Sequence changes in a minibinder against an Enterococcus universal stress protein

The target was a universal stress protein from Enterococcus.

Target sequence: MKESYKKILVAVDGSTASTDAFNEALNIAERNGAKLFILTVVDYKFSLGDPAFINDALKFHLNNAEIELEQLIANSDISKLDYETKIDSGNPKRKIVDYAVETQVDLIIVGSTGKGAVEQAIVGSTTAYVVNHASCNVMVVKP

Starting binder sequence: MAEEIIFKFKKELTEEEIKKEAKILAKTLGNIKESDIEAIFKNLKKNGYVVIRKEGDKVSIKKIQ

Computed backbone of the complex, before any changes:
Amino acid sequence: MKESYKKILVAVDGSTASTDAFNEALNIAERNGAKLFILTVVDYKFSLGDPAFINDALKFHLNNAEIELEQLIANSDISKLDYETKIDSGNPKRKIVDYAVETQVDLIIVGSTGKGAVEQAIVGSTTAYVVNHASCNVMVVKP
Amino acid sequence: MAEEIIFKFKKELTEEEIKKEAKILAKTLGNIKESDIEAIFKNLKKNGYVVIRKEGDKVSIKKIQ
């Protein structure tokens, strides 16, 4: 049984809730001397039906995700932490759970809602899936 | 501004493991009183999750339902 969390995954998507989760993950990683794994997943449900347009839309959203992640990092005091970032594409709920297994993190931190969620929703569908299917403990940050 | 943290542990923990998780969580979040660790434990044991309210450096545990 672990004495503290040492490997922490936080999923970010540019939403307010995910930014709050990111800031909490920073505080926790600093307090515990933990490595922080920062995951952004681009959801390609933005399909236009045409495969060629899907690929162009994916490239556009991947580039935007990279810019947003770089800005989030630049606006934070993360330089003293051991961290790594990943930008992936696919179904966010499955990618989050899969990456947690791949990296063997002992904690997943997510926001209560994500991009495109109804603001009054208590918990988004991605977060609910992660809570129920994660291989490790989950912390949900709700503003 | 206040925020809430919902913490859910991995399923299939024994009572002793849940006690340990409550202590680890308190240490992880910081500023949690010893009396609140018992509340964390009771919520985790009963519900499989706990809701913790943060308001700046103040931390409080939502009451057992």
């Amino acid at each position: 049984m672990k004495e503290s969390y040492k490997k922490i995954l936080v999923a970010v998507d540019g939403s307010t809730a995910s930014t709050d989760a990111f800031n909490e993950a920073l505080n926790i990683a600093e307090r515990n001397g933990a490595k922080l794994f920062i995951l952004t997943v681009v959801d390609y449900k933005f399909s236009l039906g045409d495969p060629a347009f899907i690929n162009d839309a994916l490239k556009f959203h991947l580039n935007n995700a990279e810019i947003e992640l770089e800005q989030l990092i630049a606006n934070s005091d993360i330089s003293k932490l051991d961290y790594e970032t990943k930008i992936d594409s696919g179904n966010p709920k499955r990618k989050i759970v899969d990456y947690a297994v791949e990296t063997q993190v002992d904690l997943i931190i997510v926001g209560s809602t994500g991009k495109g969620a109804v603001e009054q929703a208590i918990v988004g569908s991605t977060t609910a899936y992660v809570v129920n299917h994660a291989s490790c403990n989950v912390m949900v940050v709700k503003p | 501004m206040a925020e809430e943290i919902i913490f859910k542990f991995k399923k299939e923990l024994t009572e002793e493991e849940i006690k340990k998780e409550a202590k680890i969580l308190a240490k992880t979040l910081g500023n949690i009183k010893e009396s609140d660790i018992e509340a964390i434990f009771k919520n985790l044991k009963k519900n499989g999750y706990v809701v913790i309210r943060k308001e700046g450096d103040k931390v409080s545990i939502k009451k057992i339902q």

All structures, and the direction of every effect on binding, were computed and not checked by experiment.

In trial 1, the binder changes F9Y and E12G were predicted to be beneficial relative to the starting design. Both lay in a loop. Residue 9 only grazed target N137, with or without the added hydroxyl, and residue 12 had no stable target contact in either form, so the contacts did not explain the gain. This design became the reference, the basis for further changes and comparisons.

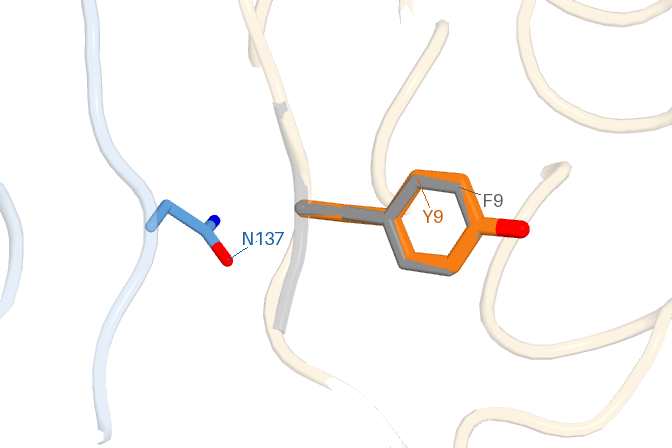
Binder change F9Y beside target N137, with the old side chain in gray, the new one in orange and the target in blue. In every panel, a dashed line is a polar contact in that particular model; the description keeps to bonds found in a majority of the models.

Trial 2 combined F7V with I24V and was predicted to diminish binding. In the binder's first strand, residue 7 switched from target N137 to target M139, while binder L29 lost its packing against M139 and binder Y9 settled against N137. In the first helix, residue 24 exchanged target K2 for E3 and kept Y5. Removing the aromatic ring may have disturbed nearby packing, but neither change was isolated. Neither was kept.

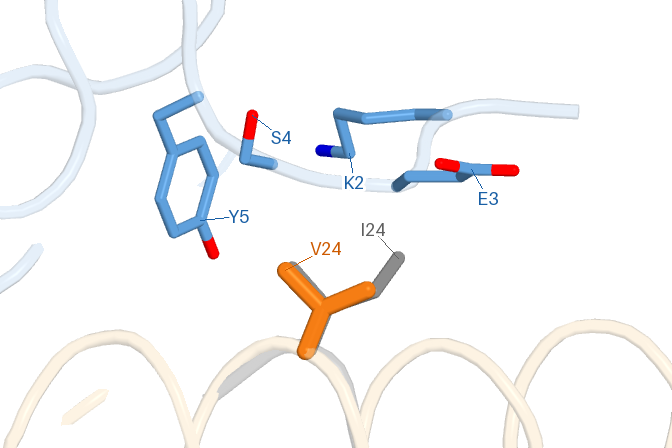
Binder change I24V with target K2, E3, S4 and Y5.

E3K and E15D, in trial 3, were computed to be unfavorable and were dropped. Binder E3, in the first strand, had sat near the like-charged target E24, and lysine turned that pairing into a salt bridge. Helix residue 15 had no lasting target contact before or after. The apparently better charge pairing left the loss unexplained.

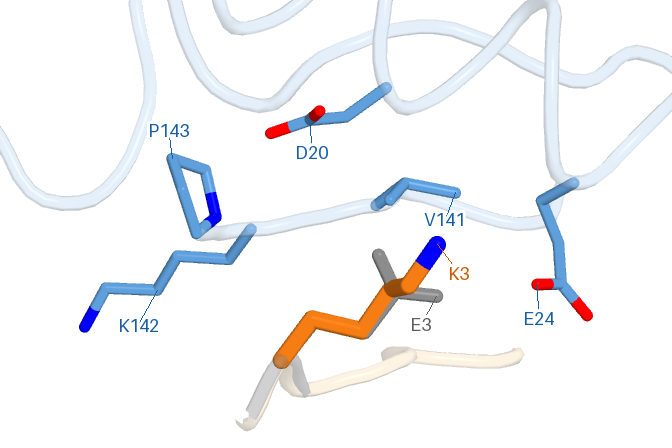
Binder change E3K with target D20, E24 and V141 to P143.

Trial 4 paired E3K with F7V, and the design was predicted to bind more weakly. The binder adopted another pose, in which K3 left target E24, hydrogen-bonded to the backbone of target V131 and A134, and rested against C136. Residue 7 gave up its packing on target N137 and only brushed V140. The new contacts apparently did not make up for the original arrangement, and the reference stood.

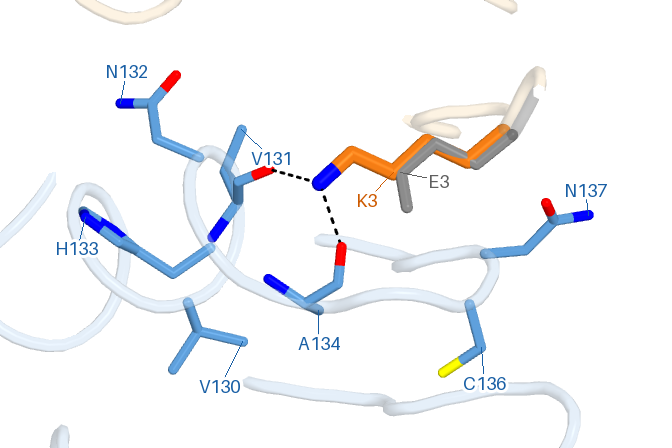
Binder change E3K near target V131, A134 and C136, with the old binder overlaid on the new pose.

In trial 5, F7I and L29D were predicted to be strongly deleterious. Binder F7 had packed against target N137, and L29, in the first helix, against target M139, but the variant could not be placed reliably on the target. A carboxylate beside methionine or the loss of the ring could each be costly, although no dependable contacts were available to support either explanation. Both changes were discarded.

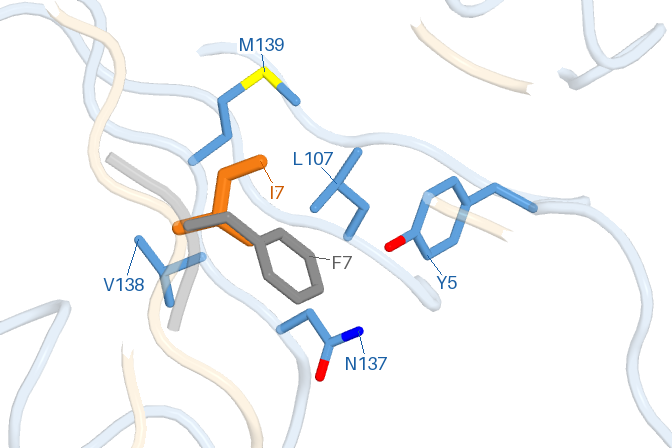
Binder change F7I with target Y5, L107 and N137 to M139.

Trial 6 introduced M1S and I24V, which together were predicted to boost binding. The binder's first residue had no persistent target contact as methionine or serine. Residue 24 moved from target K2 and Y5 to target E3 and Y5. The smaller valine may fit better against the target's N-terminal loop, though a contribution from M1S could not be excluded. Both changes entered the reference.

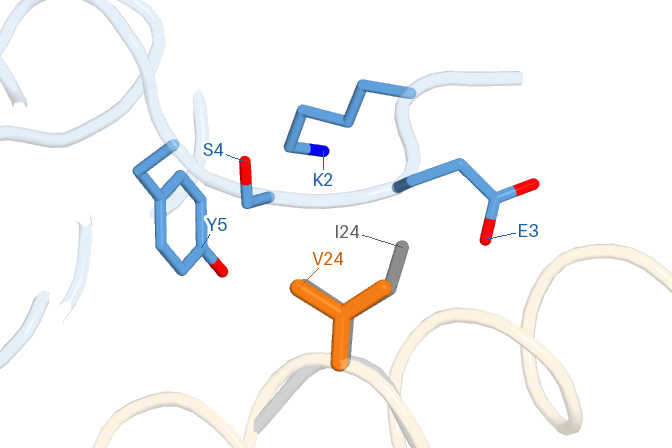
Binder change I24V beside target K2 to Y5.

F7V and V24I, in trial 7, were predicted to be severely damaging and were not retained. Residue 7 again shifted from target N137 to M139, and residue 24 lay against target K2 and E3 but no longer Y5. Packing was also lost between binder K10, E17 and L29 and target C136, M1 and M139, respectively, suggesting that the interface had loosened well beyond the changed sites.

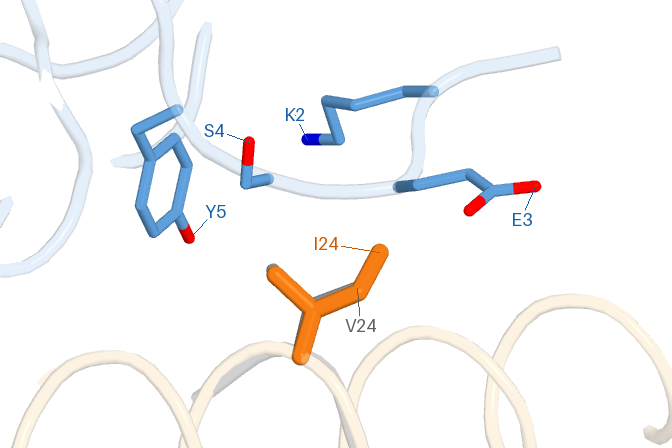
Binder change V24I with target K2, E3, S4 and Y5.

Trial 8, with F7W and E17Q, was computed to be highly unfavorable. The pose shifted, and neither new residue held a target contact, whereas F7 had lain against target N137 and helix residue E17 against target M1. Binder K10 also came away from target C136. Tryptophan may be too bulky for this site despite being aromatic, but its effect was not separated from that of E17Q. The reference was unchanged.

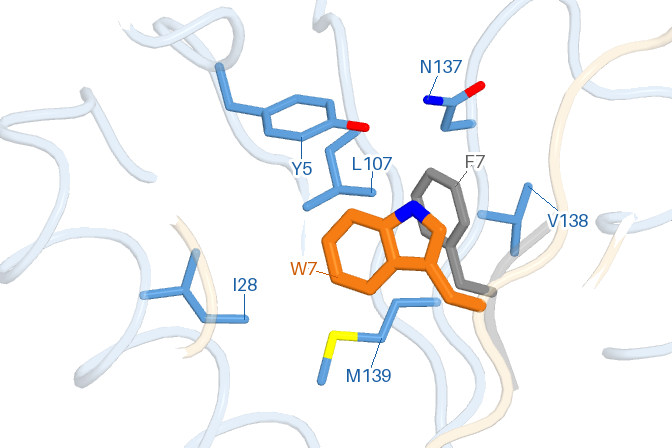
Binder change F7W with target Y5, I28, L107 and N137 to M139.

With K10S and L29I, the design in trial 9 was predicted to bind far more weakly and was set aside. Binder loop residue K10 had packed against target C136 and hydrogen-bonded through its backbone to N137. In the variant's different pose, S10 paired with the backbone of target K142, and residue 29 left target M139 for a glancing contact with V131. The long lysine side chain, the shape of leucine, or both may help set the original pose.

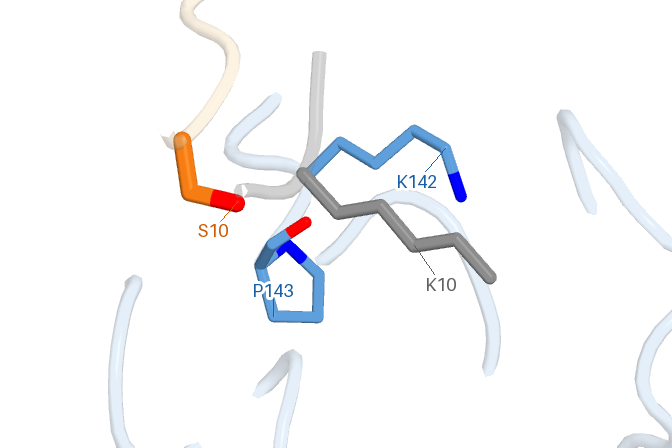
Binder change K10S near target K142 and P143, with the old binder overlaid on the new pose.

In trial 10, E4Y and K8Q were predicted to diminish binding sharply. These first-strand positions had formed backbone hydrogen bonds with target K142 and V138, respectively, and K8 had also packed against target V131. In the new pose, Y4 paired with target V138 and contacted M1 and N137, while Q8 paired with target V140 and K142. The strand thus appeared to run the opposite way, implying that side chains can steer even backbone pairing. Neither change was kept.

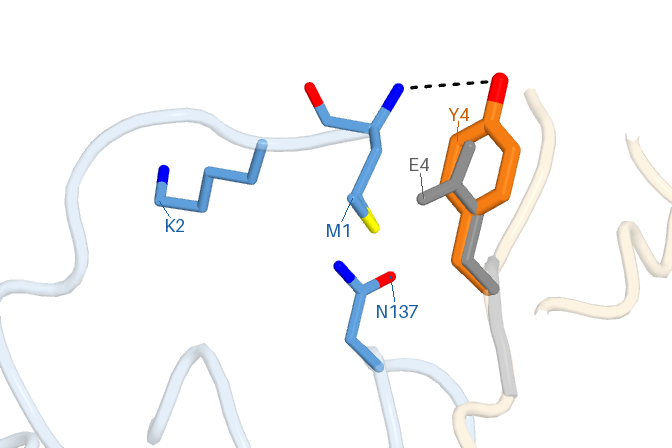
Binder change E4Y near target M1, K2 and N137, with the old binder overlaid on the new pose.

Trial 11 combined E16D with V24I and was predicted to be neutral, leaving the reference in place. Helix residue 16 had no stable target contact in either form. Residue 24 traded target E3 for K2 while retaining Y5, and binder E17 lost its contact with target M1. Any preference for valine over isoleucine therefore seemed small or dependent on context.

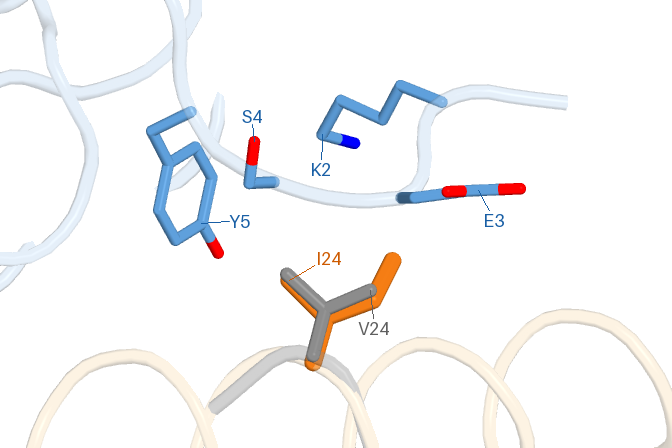
Binder change V24I beside target K2 to Y5.

E3K and K27E, in trial 12, were predicted to be tolerated, with no gain, and were not adopted. Binder K3 formed a salt bridge with target E24, replacing a glutamate close to target D20 and E24. Helix residue 27, which had only skimmed target E3 and R31, took over the backbone hydrogen bond to R31 from binder T28. Binder L29 gained packing on target I28, while binder E17 lost target M1. These gains and losses may have offset one another.

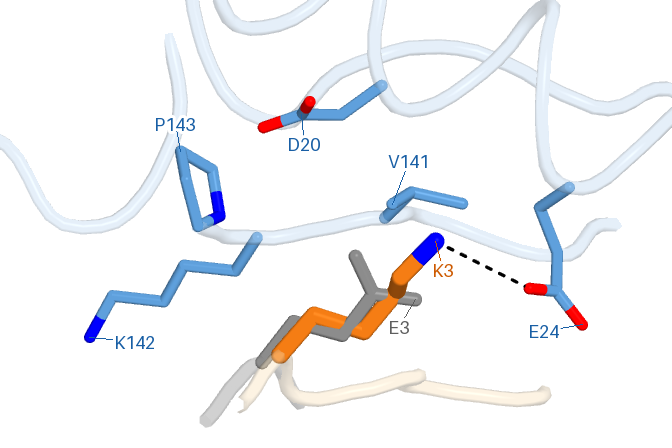
Binder change E3K with target D20, E24 and V141 to P143.

In trial 13, the reversions Y9F and V24I were predicted to be deleterious and were dropped. Residue 9 still only grazed target N137, residue 24 added target K2 to E3 and Y5, and binder F7 gained target Y5, so the contacts offered no clear cause. Because V24I had been tolerated alongside E16D, the result pointed tentatively to a benefit from tyrosine at binder position 9.

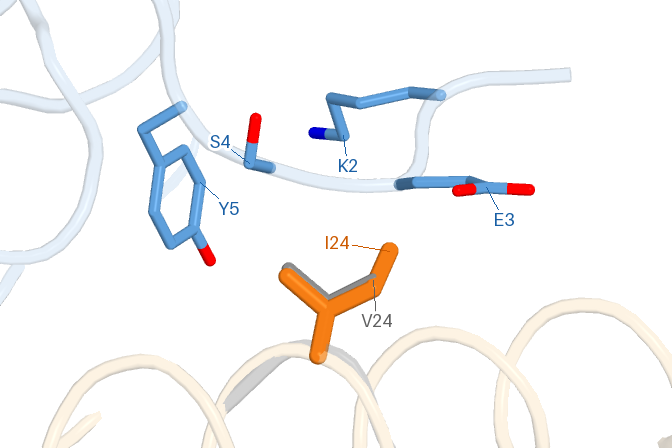
Binder change V24I with target K2, E3, S4 and Y5.

Trial 14 introduced K10E and G30S, a pair computed to be strongly unfavorable. The binder sat differently, with residue 10 leaving target C136 and N137 to pack against D20, V141 and P143 and pair with the backbone of K142. This put its negative charge near target E24. Loop residue 30 lost its faint contact with target R31. As in trial 9, replacing K10 accompanied a new pose, consistent with a positioning role. The reference was retained.

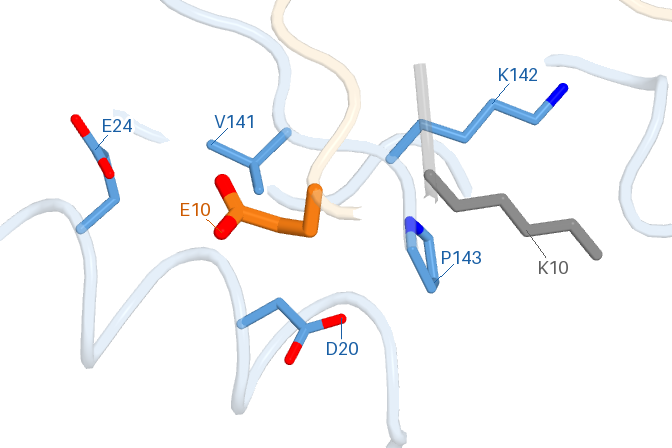
Binder change K10E near target D20, E24 and V141 to P143, with the old binder overlaid on the new pose.

The design in trial 15, carrying F7L and K27R, was predicted to bind much more weakly and was discarded. In an altered pose, residue 7 lay against target V140 instead of N137, and residue 27 lost its marginal contacts with target E3 and R31. Since K27R conserved the charge at a peripheral site, the missing phenyl ring was the likelier cause.

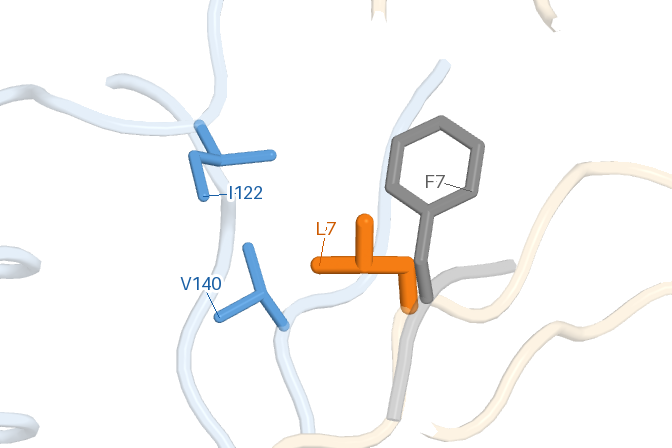
Binder change F7L near target I122 and V140, with the old binder overlaid on the new pose.

In trial 16, F7Q and Y9F were predicted to be highly damaging. The binder again took a different pose, and both residues left target N137 without finding stable partners. A flexible, polar glutamine probably could not replace the flat surface of phenylalanine, although Y9F may have added to the loss. Neither change was carried forward.

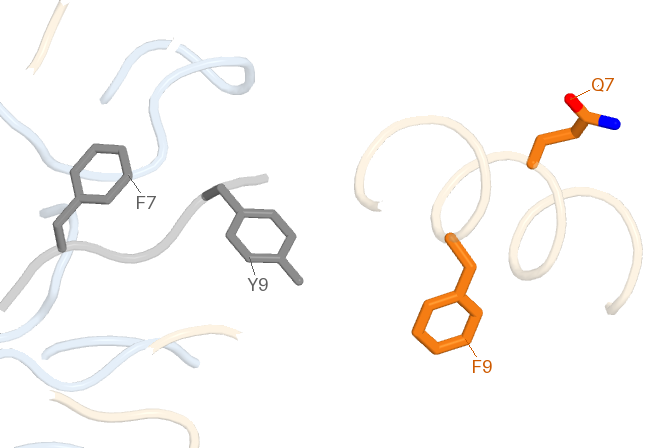
Binder changes F7Q and Y9F, with the old binder overlaid on the new pose and no target residue near enough to draw.

Trial 17 paired F7V with Y9F and was predicted to diminish binding. Binder V7 moved to target M139, F9 packed against target N137, and V24 gained target K2 and S4, while binder E17 and L29 lost target M1 and M139, respectively. Whenever V7 had packed on M139, L29 had lost that contact, suggesting that valine rearranged this hydrophobic patch without improving it. The reference stood.

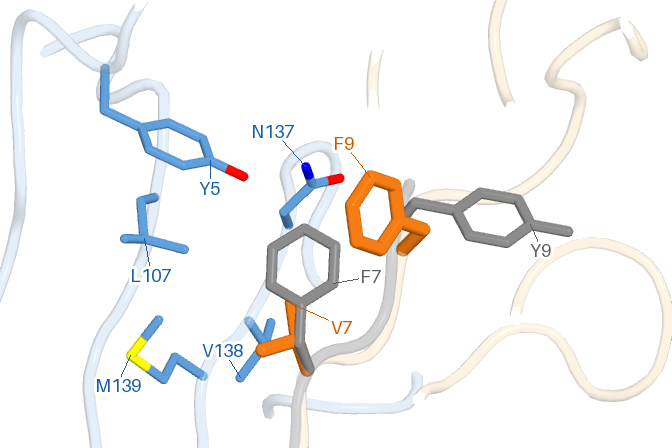
Binder changes F7V and Y9F with target Y5, L107 and N137 to M139.

E3K and Y9F, in trial 18, were computed to be unfavorable and were not kept. Binder K3 again formed a salt bridge with target E24, F7 gained target Y5 and M139, and V24 gained target S4, while binder E17 lost target M1. These mostly added contacts did not account for the outcome, which was again compatible with a preference for binder Y9.

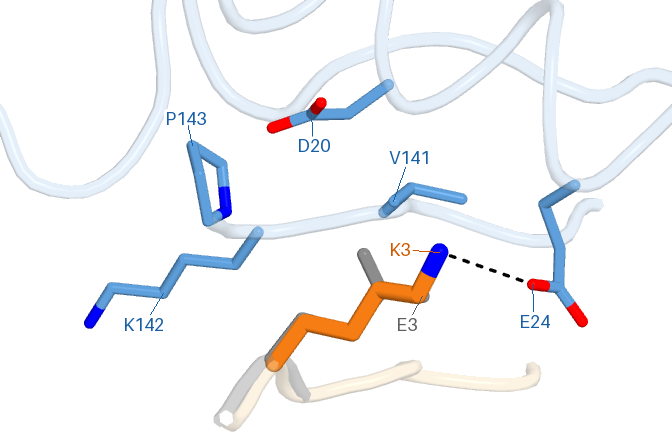
Binder change E3K with target D20, E24 and V141 to P143.

The best design overall came from trial 6 and carried F9Y, E12G, M1S and I24V. It was predicted to bind far more tightly than the starting design, and its interface was modelled with confidence.

Final binder sequence: SAEEIIFKYKKGLTEEEIKKEAKVLAKTLGNIKESDIEAIFKNLKKNGYVVIRKEGDKVSIKKIQ

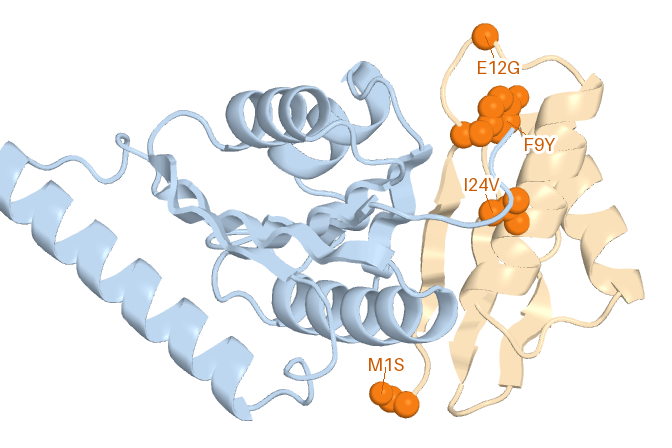
The final complex, with the target in pale blue, the binder in pale orange and side chains that differ from the start as orange spheres.

For this target, the predictions favored a binder strand whose backbone at E4, I6 and K8 paired with target K142, V140 and V138, respectively. Side chains packed around that pairing: hydrophobic binder I5 on target E24 and M139, F7 on target N137, and the long lysines K8 and K10 on target V131 and C136. From the binder helix, aliphatic V24 met target E3 and Y5, compact T28 met target Y5, I28 and R31, and hydrophobic L29 covered target M139. Charged binder residues completed the interface, with E17 and K20 against target M1, E21 bonded to target K2 and N137, and K54 salt-bridged to target E24. Binder I5, I6, K20, E21, T28 and K54 were never varied, so their roles rested on the modelled structure alone.

The most consistent preference was for phenylalanine at binder position 7, since every design with an aliphatic, polar or larger aromatic replacement was predicted to bind more weakly. The predictions also favored tyrosine at position 9, for no evident structural reason, and less clearly valine at position 24. They argued against replacing K10, L29 or the E4 and K8 pair, changes that came with a different or undefined pose, and no design with an added salt bridge from binder position 3 to target E24 was predicted to be advantageous. Because every trial made two changes, each of these single-position preferences remained an inference.